The surface of ribonuclease HI that this nanobody covers is made of two helical stretches, the loops that follow them and a short length of strand. It mixes hydrophobic side chains with charged and polar ones, and it offers backbone groups for hydrogen bonding. The enzyme, here from an unclassified Mycobacterium, cleaves the RNA strand of RNA-DNA hybrids.

Target sequence: MTDVVVIHTDGGCRPNPGPGGWGAVLRMRQHVREMCGGEAGSTSNNRMELTAPIMALEALTRPVSVHLYTDSTYVRNGITQWVAGWERNGWLTAAKQPVKNVDLWQRLQIACARHQVEWFWVKG

Starting nanobody: EVQLVESGGGVVQPGGSLRLSCVASRISVSSSNLAWYRQTPGNQRDWLATIASDGSLYYADSVKGRFTVSRDNAKNTVYLQMNSLRPEDTALYYCRDKLLQYWGQGTLVTVSS

In silico complex, binder last:
Amino acid sequence: MTDVVVIHTDGGCRPNPGPGGWGAVLRMRQHVREMCGGEAGSTSNNRMELTAPIMALEALTRPVSVHLYTDSTYVRNGITQWVAGWERNGWLTAAKQPVKNVDLWQRLQIACARHQVEWFWVKG
Amino acid sequence: EVQLVESGGGVVQPGGSLRLSCVASRISVSSSNLAWYRQTPGNQRDWLATIASDGSLYYADSVKGRFTVSRDNAKNTVYLQMNSLRPEDTALYYCRDKLLQYWGQGTLVTVSS
């Protein structure tokens, strides 16, 4: 049986004190790791919702299978609707400008490259 | 709709080689993470190799040194060169975009002694 890391992400930091922005809980068997953080300067909910899975995936030191849970409609819409078009056109808008939050989307793409990630969409 | 079409499977003797192709439609292989997986009946799909959008290459320990992933951007195609094939490499081989949750139909490789 292949071990799976179960990751839950949200737009908050646990516990207090912690910077605001994002949080993740990683579970494998009986092991649990909690992560949280914020981003200096101006940011948005969408950027924090992307940052949580990025940070969790980047914390994994070897290739693993991942079940990744998020309640982010933004992440869900990106994965299920937008990324195919962005991968088709080189991550550009019709006006030949980088898509919004392209830095985090491409970082997420790279963070997924070594792992076997399955996304699970939960109601917020 | 995104399509990934695998081909190049067949029957080969142990120690032999095969080159699999994955032709992509409606995504660009140069802007995508594409990966190869294989599956035997009754088992989950096993990851084998990834070529990331930035050109980085990753391999499962089980195939490292024997399999090589590459791409040809002009043909929008990703390849899996399989050398030193063994009977346990017999499987249905799939390519996948690692960010999109989409699988192709697969191509069968049989390594028979």
């Amino acid at each position: 049986m292949t071990d799976v890391v179960v990751i839950h992400t949200d737009g908050g930091c646990r516990p207090n004190p912690g910077p605001g922005g994002w949080g993740a809980v990683l579970r494998m068997r009986q092991h649990v790791r909690e992560m949280c953080g914020g981003e200096a300067g101006s940011t948005s909910n969408n950027r924090m919702e992307l940052t949580a899975p990025i940070m969790a995936l980047e914390a994994l030191t070897r290739p693993v299978s991942v079940h990744l849970y998020t309640d982010s409609t933004y992440v869900r819409n990106g994965i299920t609707q937008w990324v195919a078009g962005w991968e088709r056109n080189g991550w550009l808008t019709a006006a030949k400008q980088p898509v919004k939050n392209v830095d985090l989307w491409q970082r997420l793409q790279i963070a997924c490259a070594r792992h076997q990630v399955e996304w699970f969409w939960v109601k917020g | 709709e995104v399509q990934l079409v695998e081909s190049g499977g067949g029957v080969v003797q142990p120690g032999g080689s095969l080159r699999l192709s994955c032709v992509a439609s409606r995504i660009s292989v140069s802007s995508s993470n594409l990966a190869w997986y294989r599956q035997t009946p009754g088992n989950q799909r096993d990851w084998l190799a990834t070529i990331a959008s930035d050109g980085s290459l990753y391999y499962a320990d089980s195939v490292k040194g024997r399999f090589t992933v590459s791409r040809d951007n002009a043909k929008n195609t990703v390849y899996l060169q399989m050398n030193s094939l063994r009977p346990e490499d017999t499987a249905l081989y799939y390519c996948r975009d690692k960010l999109l949750q989409y699988w192709g139909q697969g191509t069968l490789v049989t390594v028979s002694s």

All structures and binding outcomes described here are computed, not measured. Residues are numbered sequentially along each chain, without an antibody numbering scheme.

In the starting model, the binder's CDR1 loop lies against target Glu87 and Arg88 and reaches across to Gln109. CDR2 meets target Gln109, Ile110, Ala113 and Arg114. CDR3 sets Leu99 and Leu100 on a patch that includes target Ile79, Val83 and Ala84, while framework residues Tyr37 and Trp47 rest on target Gln116. Each step mutates the running best, which at first is the starting design, and is judged against it.

The first step makes the mutation D54N in CDR2, and the prediction classes it as affinity-enhancing. Binder Asp54 rests against target Ile110, and Asn54 does the same. The two side chains are nearly the same size, so a plausible reason for the gain is that a neutral amide is easier than a carboxylate to place beside a hydrophobic group. Elsewhere, the salt bridge from binder Arg96 to target Glu118 disappears, yet the design still comes out ahead. D54N is carried forward.

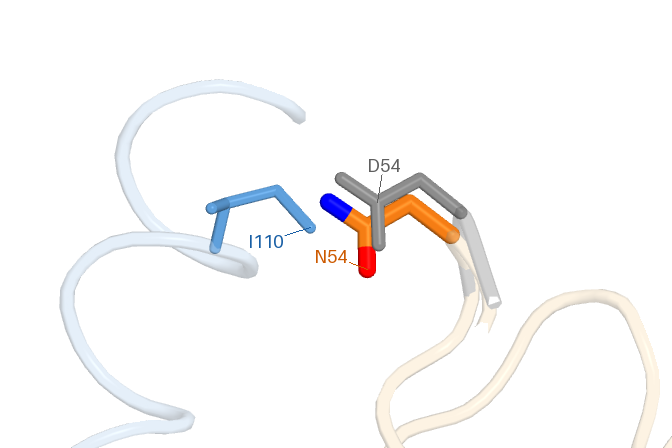
Close-up of D54N beside target Ile110, with the old side chain in gray, the new one in orange and the target in blue. Each close-up shows one of several predicted models, with close polar atoms joined by dashes; the discussion ignores those that don't recur across predictions.

In silico, the CDR1 mutation S31T should lower affinity for the target. Binder Ser31 lies against target Glu87 and uses its backbone to hydrogen bond with Trp91 and Gln109. Thr31 trades these contacts for a hydrogen bond to the Glu87 backbone, and new packing between binder Lys98 and target Ala113 does not make up the difference. Threonine branches right next to the main chain, which may push the loop out of its bonding geometry. Ser31 stays.

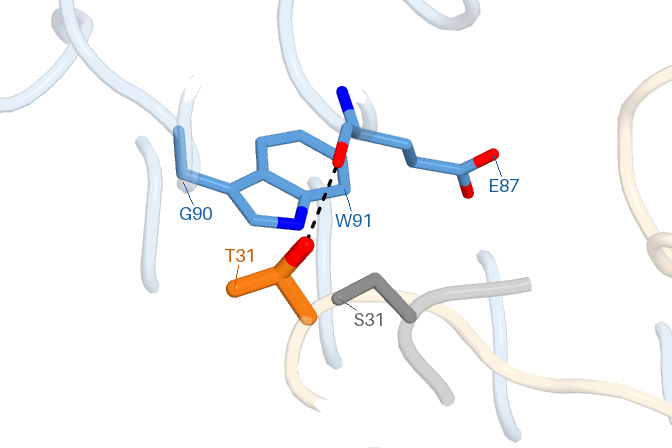
Close-up of S31T with target Glu87, Gly90 and Trp91.

Scoring K98N, in CDR3, suggests much better predicted binding to the target. Binder Lys98 hydrogen bonds to target Gln116 and to the backbone of Ala113 and His115. The shorter Asn98 bonds to the backbone of Cys112 and Ala113, a job that suits an amide, which can both donate and accept hydrogen bonds.

The surrounding interface adjusts too. Binder Thr50 and Arg96 gain hydrogen bonds to the target backbone at Ala113 and Val117, respectively, and binder Trp47 shifts from target Gln116 to Arg114. Binder Tyr37 loses its bond to Gln116, and binder Asn33 its packing against Ala113. Replacing a long, flexible, charged side chain may let the nanobody settle more snugly against this stretch of target backbone. K98N joins D54N in the running best.

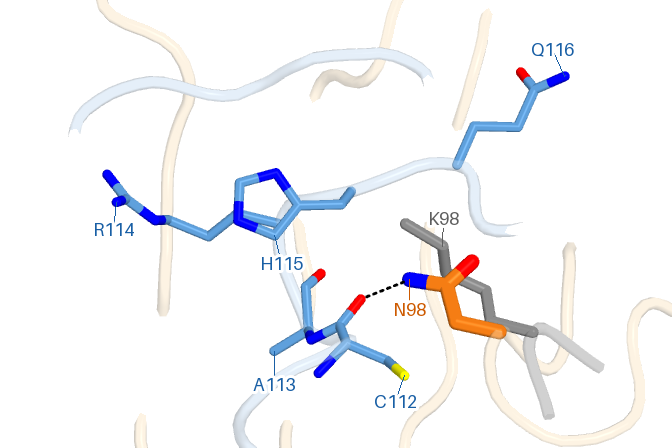
Close-up of K98N with the target segment from Cys112 to Gln116.

The next step tries S31A, which is predicted to match the running best. Binder Ala31 keeps the packing against target Glu87 and the backbone hydrogen bonds to Trp91 and Gln109. Alanine is serine without its hydroxyl, so that group appears to contribute little here. A tie does not replace the running best, and Ser31 remains.

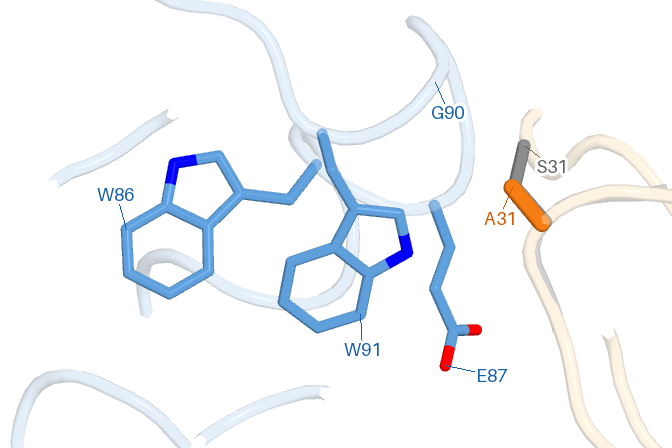
Close-up of S31A with target Trp86, Glu87, Gly90 and Trp91.

Against the running best, the S32Y variant loses heavily on predicted affinity. Binder Ser32, in CDR1, sits against target Glu87 and hydrogen bonds to it. Tyr32 finds no lasting contact, and the nanobody adopts a different pose. Tyrosine also carries a hydroxyl, but at the far end of a large ring, which probably cannot fit where serine meets the glutamate. The mutation is dropped.

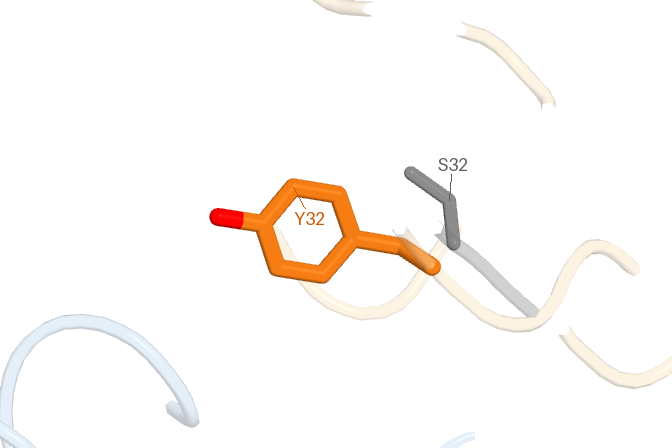
Close-up of S32Y, with the previous binder laid onto the variant's pose.

Back at position 31, S31H is classed as affinity-neutral in the model. Binder His31 preserves the contact with target Glu87 and the backbone bonds to Trp91 and Gln109, and it also reaches Gly90. Meanwhile, binder Leu99 loses touch with Gln109. Since both alanine and histidine are tolerated, threonine's difficulty looks more like a matter of branching than of size. The running best is unchanged.

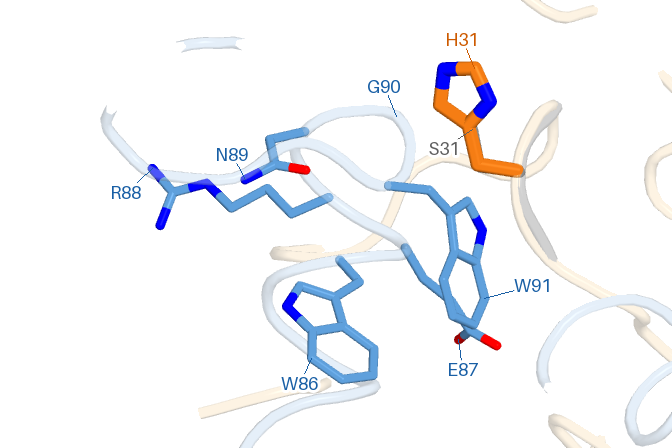
Close-up of S31H with the target segment from Trp86 to Trp91.

In silico, R26D at the start of CDR1 should not appreciably alter affinity for the target. Binder Arg26 hydrogen bonds to target Arg88 through its backbone, whereas Asp26 only grazes Ala84 and Arg88. One might expect a negative charge near a target arginine to help, but no salt bridge appears. The side chain may be too exposed to water for its charge to matter, and Arg26 is kept.

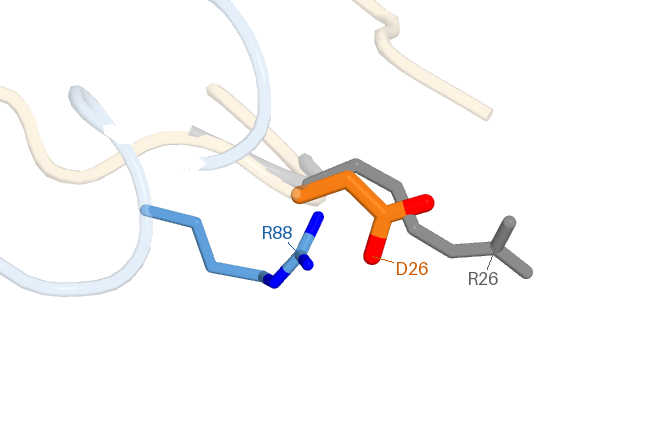
Close-up of R26D with target Arg88.

Scoring S28T, N98V and L99F together suggests poorer predicted binding. In CDR1, binder Ser28 shares a backbone-to-backbone hydrogen bond with target Glu87, while Thr28 merely brushes Arg88. In CDR3, Val98 has no polar side chain to replace the Asn98 bonds to the target backbone, and it only skims Cys112 and His115. Phe99 keeps the leucine's contacts with target Ile79, Val83, Leu108 and Gln109, and adds Trp105 and Cys112.

Binder Asn33, Trp47 and Asn54 gain packing, but binder Ile27 and Ser32 lose theirs against target Glu87, and Ser31 loses its bond to target Trp91. The lost hydrogen bonds may outweigh the added packing, although this step cannot assign the result to any one mutation. None of the three is carried forward from it.

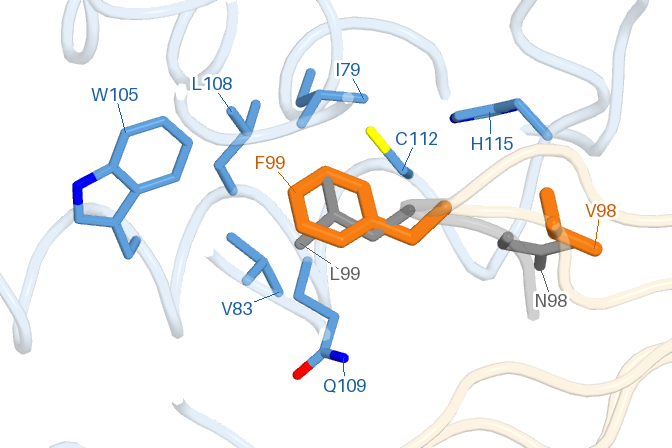
Close-up of L99F and N98V with target Ile79, Val83, Trp105, Leu108, Gln109, Cys112 and His115.

With R26Q, the design is expected to stand level with the running best. Like aspartate, binder Gln26 gives up the backbone bond to target Arg88 and makes only glancing contact with Ala84 and Arg88. Positive, negative and neutral side chains have now fared alike, which suggests that this position is peripheral. Arg26 again stays.

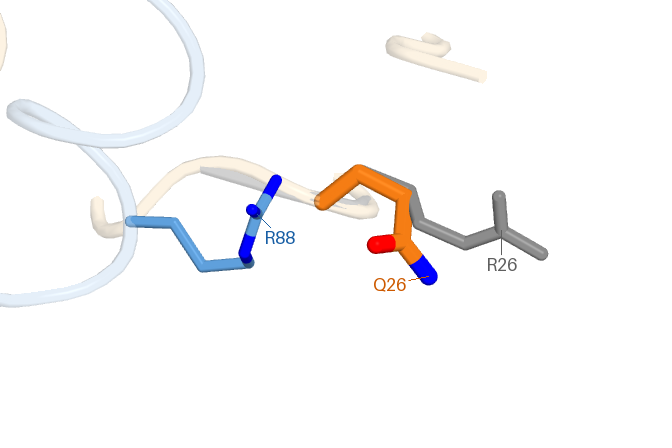
Close-up of R26Q with target Arg88.

Against the running best, the variant combining S31H, L57I and L99F wins on predicted affinity. Binder His31 lies against target Glu87 and Gly90 and keeps the backbone bond to Gln109, though not the one to Trp91. Position 57, in CDR2, has no consistent target contact as either leucine or isoleucine. Phe99 again extends the leucine's footprint to target Trp105 and Cys112, as a broad aromatic ring can on a largely hydrophobic patch.

Elsewhere, binder Asn33, Trp47 and Asn54 pick up packing against target Ala113, Gln116 and Ile110, respectively. Binder Trp47 leaves Arg114, Ser32 loses its packing against Glu87, and Thr50 loses its bond to Ala113. The contacts make Phe99 a likely contributor, but the mutations are not separated here. All three enter the running best.

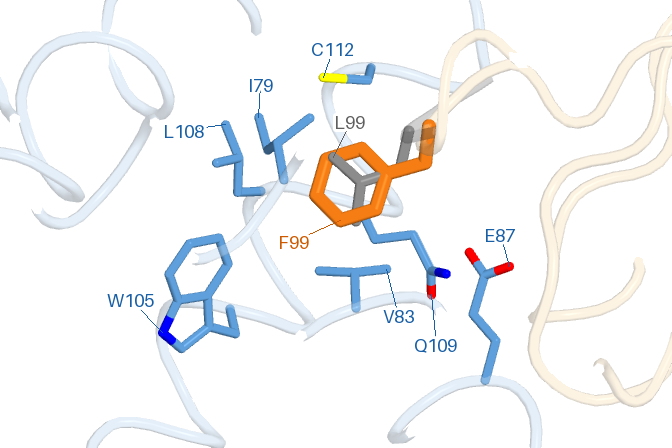
Close-up of L99F with target Ile79, Val83, Glu87, Trp105, Leu108, Gln109 and Cys112.

The CDR1 mutation N33H is predicted to be strongly affinity-reducing. Binder Asn33 hydrogen bonds to the backbone of target Gln109 and fits against Ala113. With His33, the nanobody cannot be placed reliably on the target, so there are no new contacts to interpret. The ring may simply be too bulky for a spot so close to the helix. Asn33 is retained.

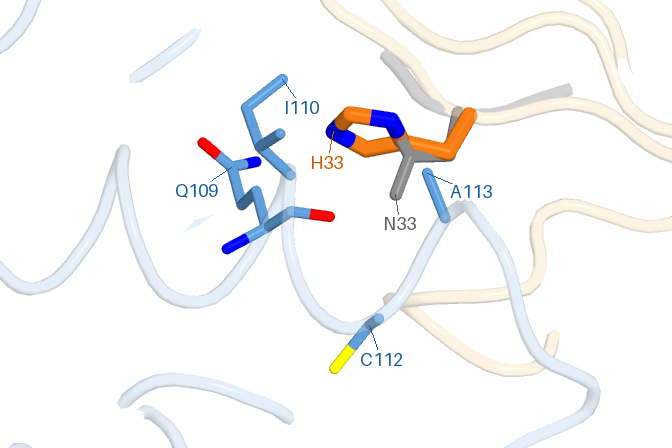
Close-up of N33H with target Gln109, Ile110, Cys112 and Ala113.

In silico, S28R should leave affinity about where it is. Binder Ser28 and Arg28 make the same backbone-to-backbone hydrogen bond with target Glu87. That bond uses no side-chain atoms, which probably explains why so large a change in size and charge has so little effect. The running best keeps Ser28.

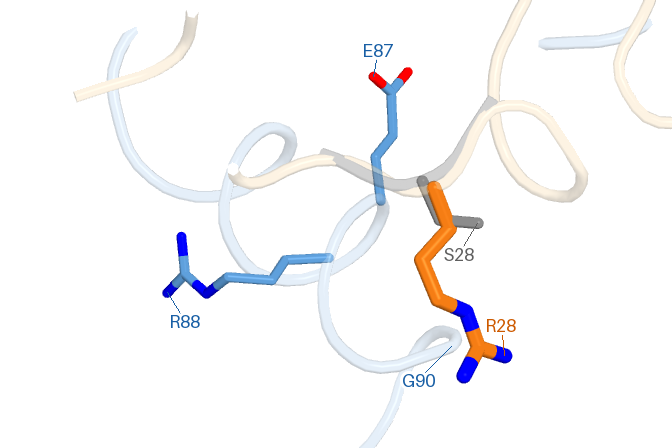
Close-up of S28R with target Glu87, Arg88 and Gly90.

Scoring R26K suggests unchanged binding in the model. In the present running best, binder Arg26 only grazes target Ala84 and Arg88, and Lys26 does likewise. This conservative swap agrees with the earlier mutations at the position and is not adopted.

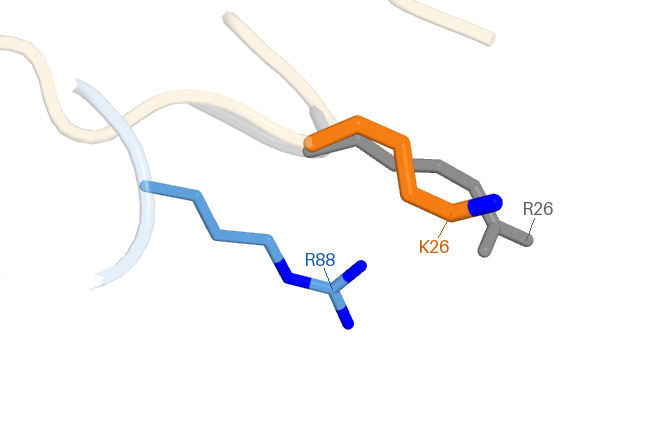
Close-up of R26K with target Arg88.

On its own, S28T is computed to match the running best. Binder Thr28 keeps the main-chain bond with target Glu87 and adds a hydrogen bond to the backbone of Arg88. An extra bond at an exposed site may bring little, because it replaces bonds to water. The result also makes S28T a less likely cause of the earlier loss with N98V and L99F, although the surrounding sequence differs. Ser28 stays.

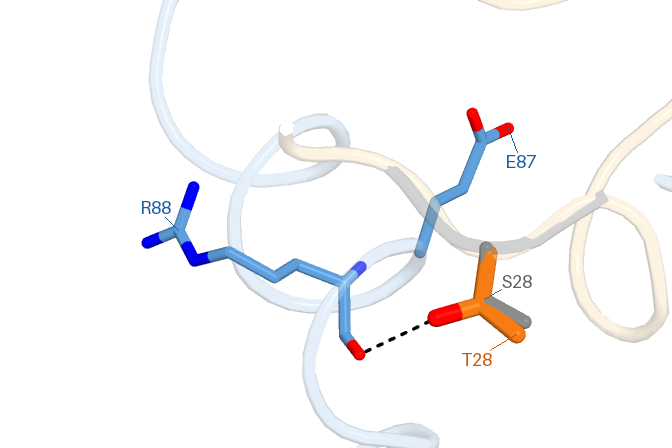
Close-up of S28T with target Glu87 and Arg88.

Against the running best, the reversion F99L loses on predicted affinity. Binder Leu99 still touches target Ile79, Val83, Leu108 and Gln109, but no longer reaches Trp105 or Cys112. The packing of binder Asn33, Trp47 and Asn54 against target Ala113, Gln116 and Ile110 also goes. Binder His31 gains a backbone bond to target Trp91, and Ser32 and Trp47 recover their contacts with target Glu87 and Arg114, but these do not compensate.

This step isolates position 99 and supports phenylalanine, probably because it covers the hydrophobic patch more fully. It also leaves N98V, never tried alone, as the main suspect in the earlier triple mutant that lost. Phe99 is kept.

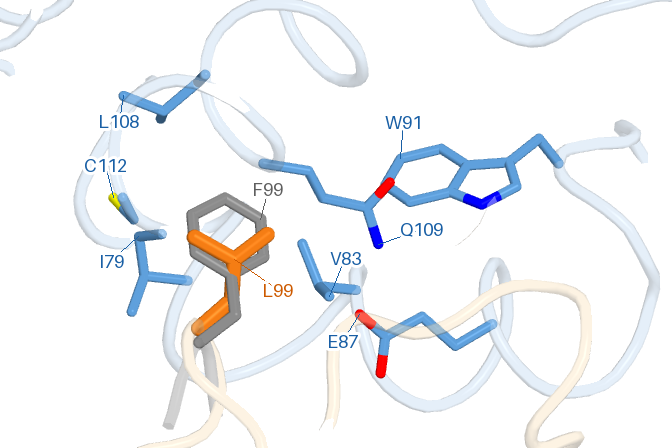
Close-up of F99L with target Ile79, Val83, Glu87, Trp91, Leu108, Gln109 and Cys112.

In CDR2, N54G is classed by the prediction as affinity-reducing. Binder Asn54 leans on target Ile110, whereas Gly54 has no side chain and holds no stable contact. Glycine may also loosen the loop. Taken with D54N, this suggests that the position benefits from a side chain that reaches Ile110 without bringing a negative charge. Asn54 remains.

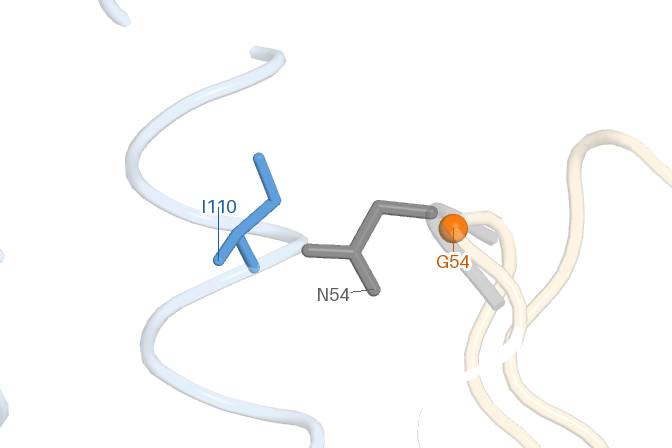
Close-up of N54G with target Ile110.

The best design overall carries S31H, D54N, L57I, K98N and L99F. It is predicted to bind far better than the starting nanobody, and its interface is modelled with confidence.

Final nanobody: EVQLVESGGGVVQPGGSLRLSCVASRISVSHSNLAWYRQTPGNQRDWLATIASNGSIYYADSVKGRFTVSRDNAKNTVYLQMNSLRPEDTALYYCRDNFLQYWGQGTLVTVSS

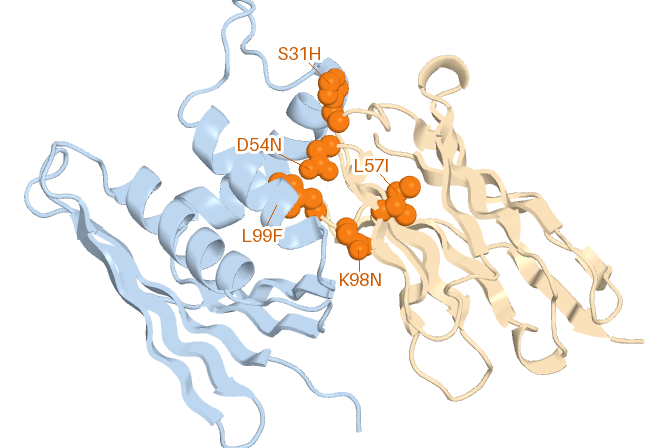
The whole final complex, with the target in pale blue, the binder in pale orange and the side chains that differ from the start as orange spheres.

For this target, the predictions favor a hydrophobic center surrounded by compact, neutral polar side chains. Binder position 99 does better with phenylalanine than leucine on the patch formed by target Ile79, Val83, Trp105, Leu108 and Cys112. Asparagine is favored at binder position 98, near the target backbone at Cys112 and Ala113, although its bonds there are not among the final model's steady contacts. Asparagine also suits position 54, against target Ile110, and position 33, against the Gln109 backbone, while a small serine at position 32 bonds to target Glu87.

Binder positions 26 and 28 tolerate every single mutation tried, position 31 accepts serine, alanine or histidine, and L57I has no demonstrated benefit of its own. The predictions argue most strongly against the bulky rings tried at positions 32 and 33 and against lysine at 98. They also disfavor threonine at 31, aspartate or glycine at 54 and, less certainly, valine at 98.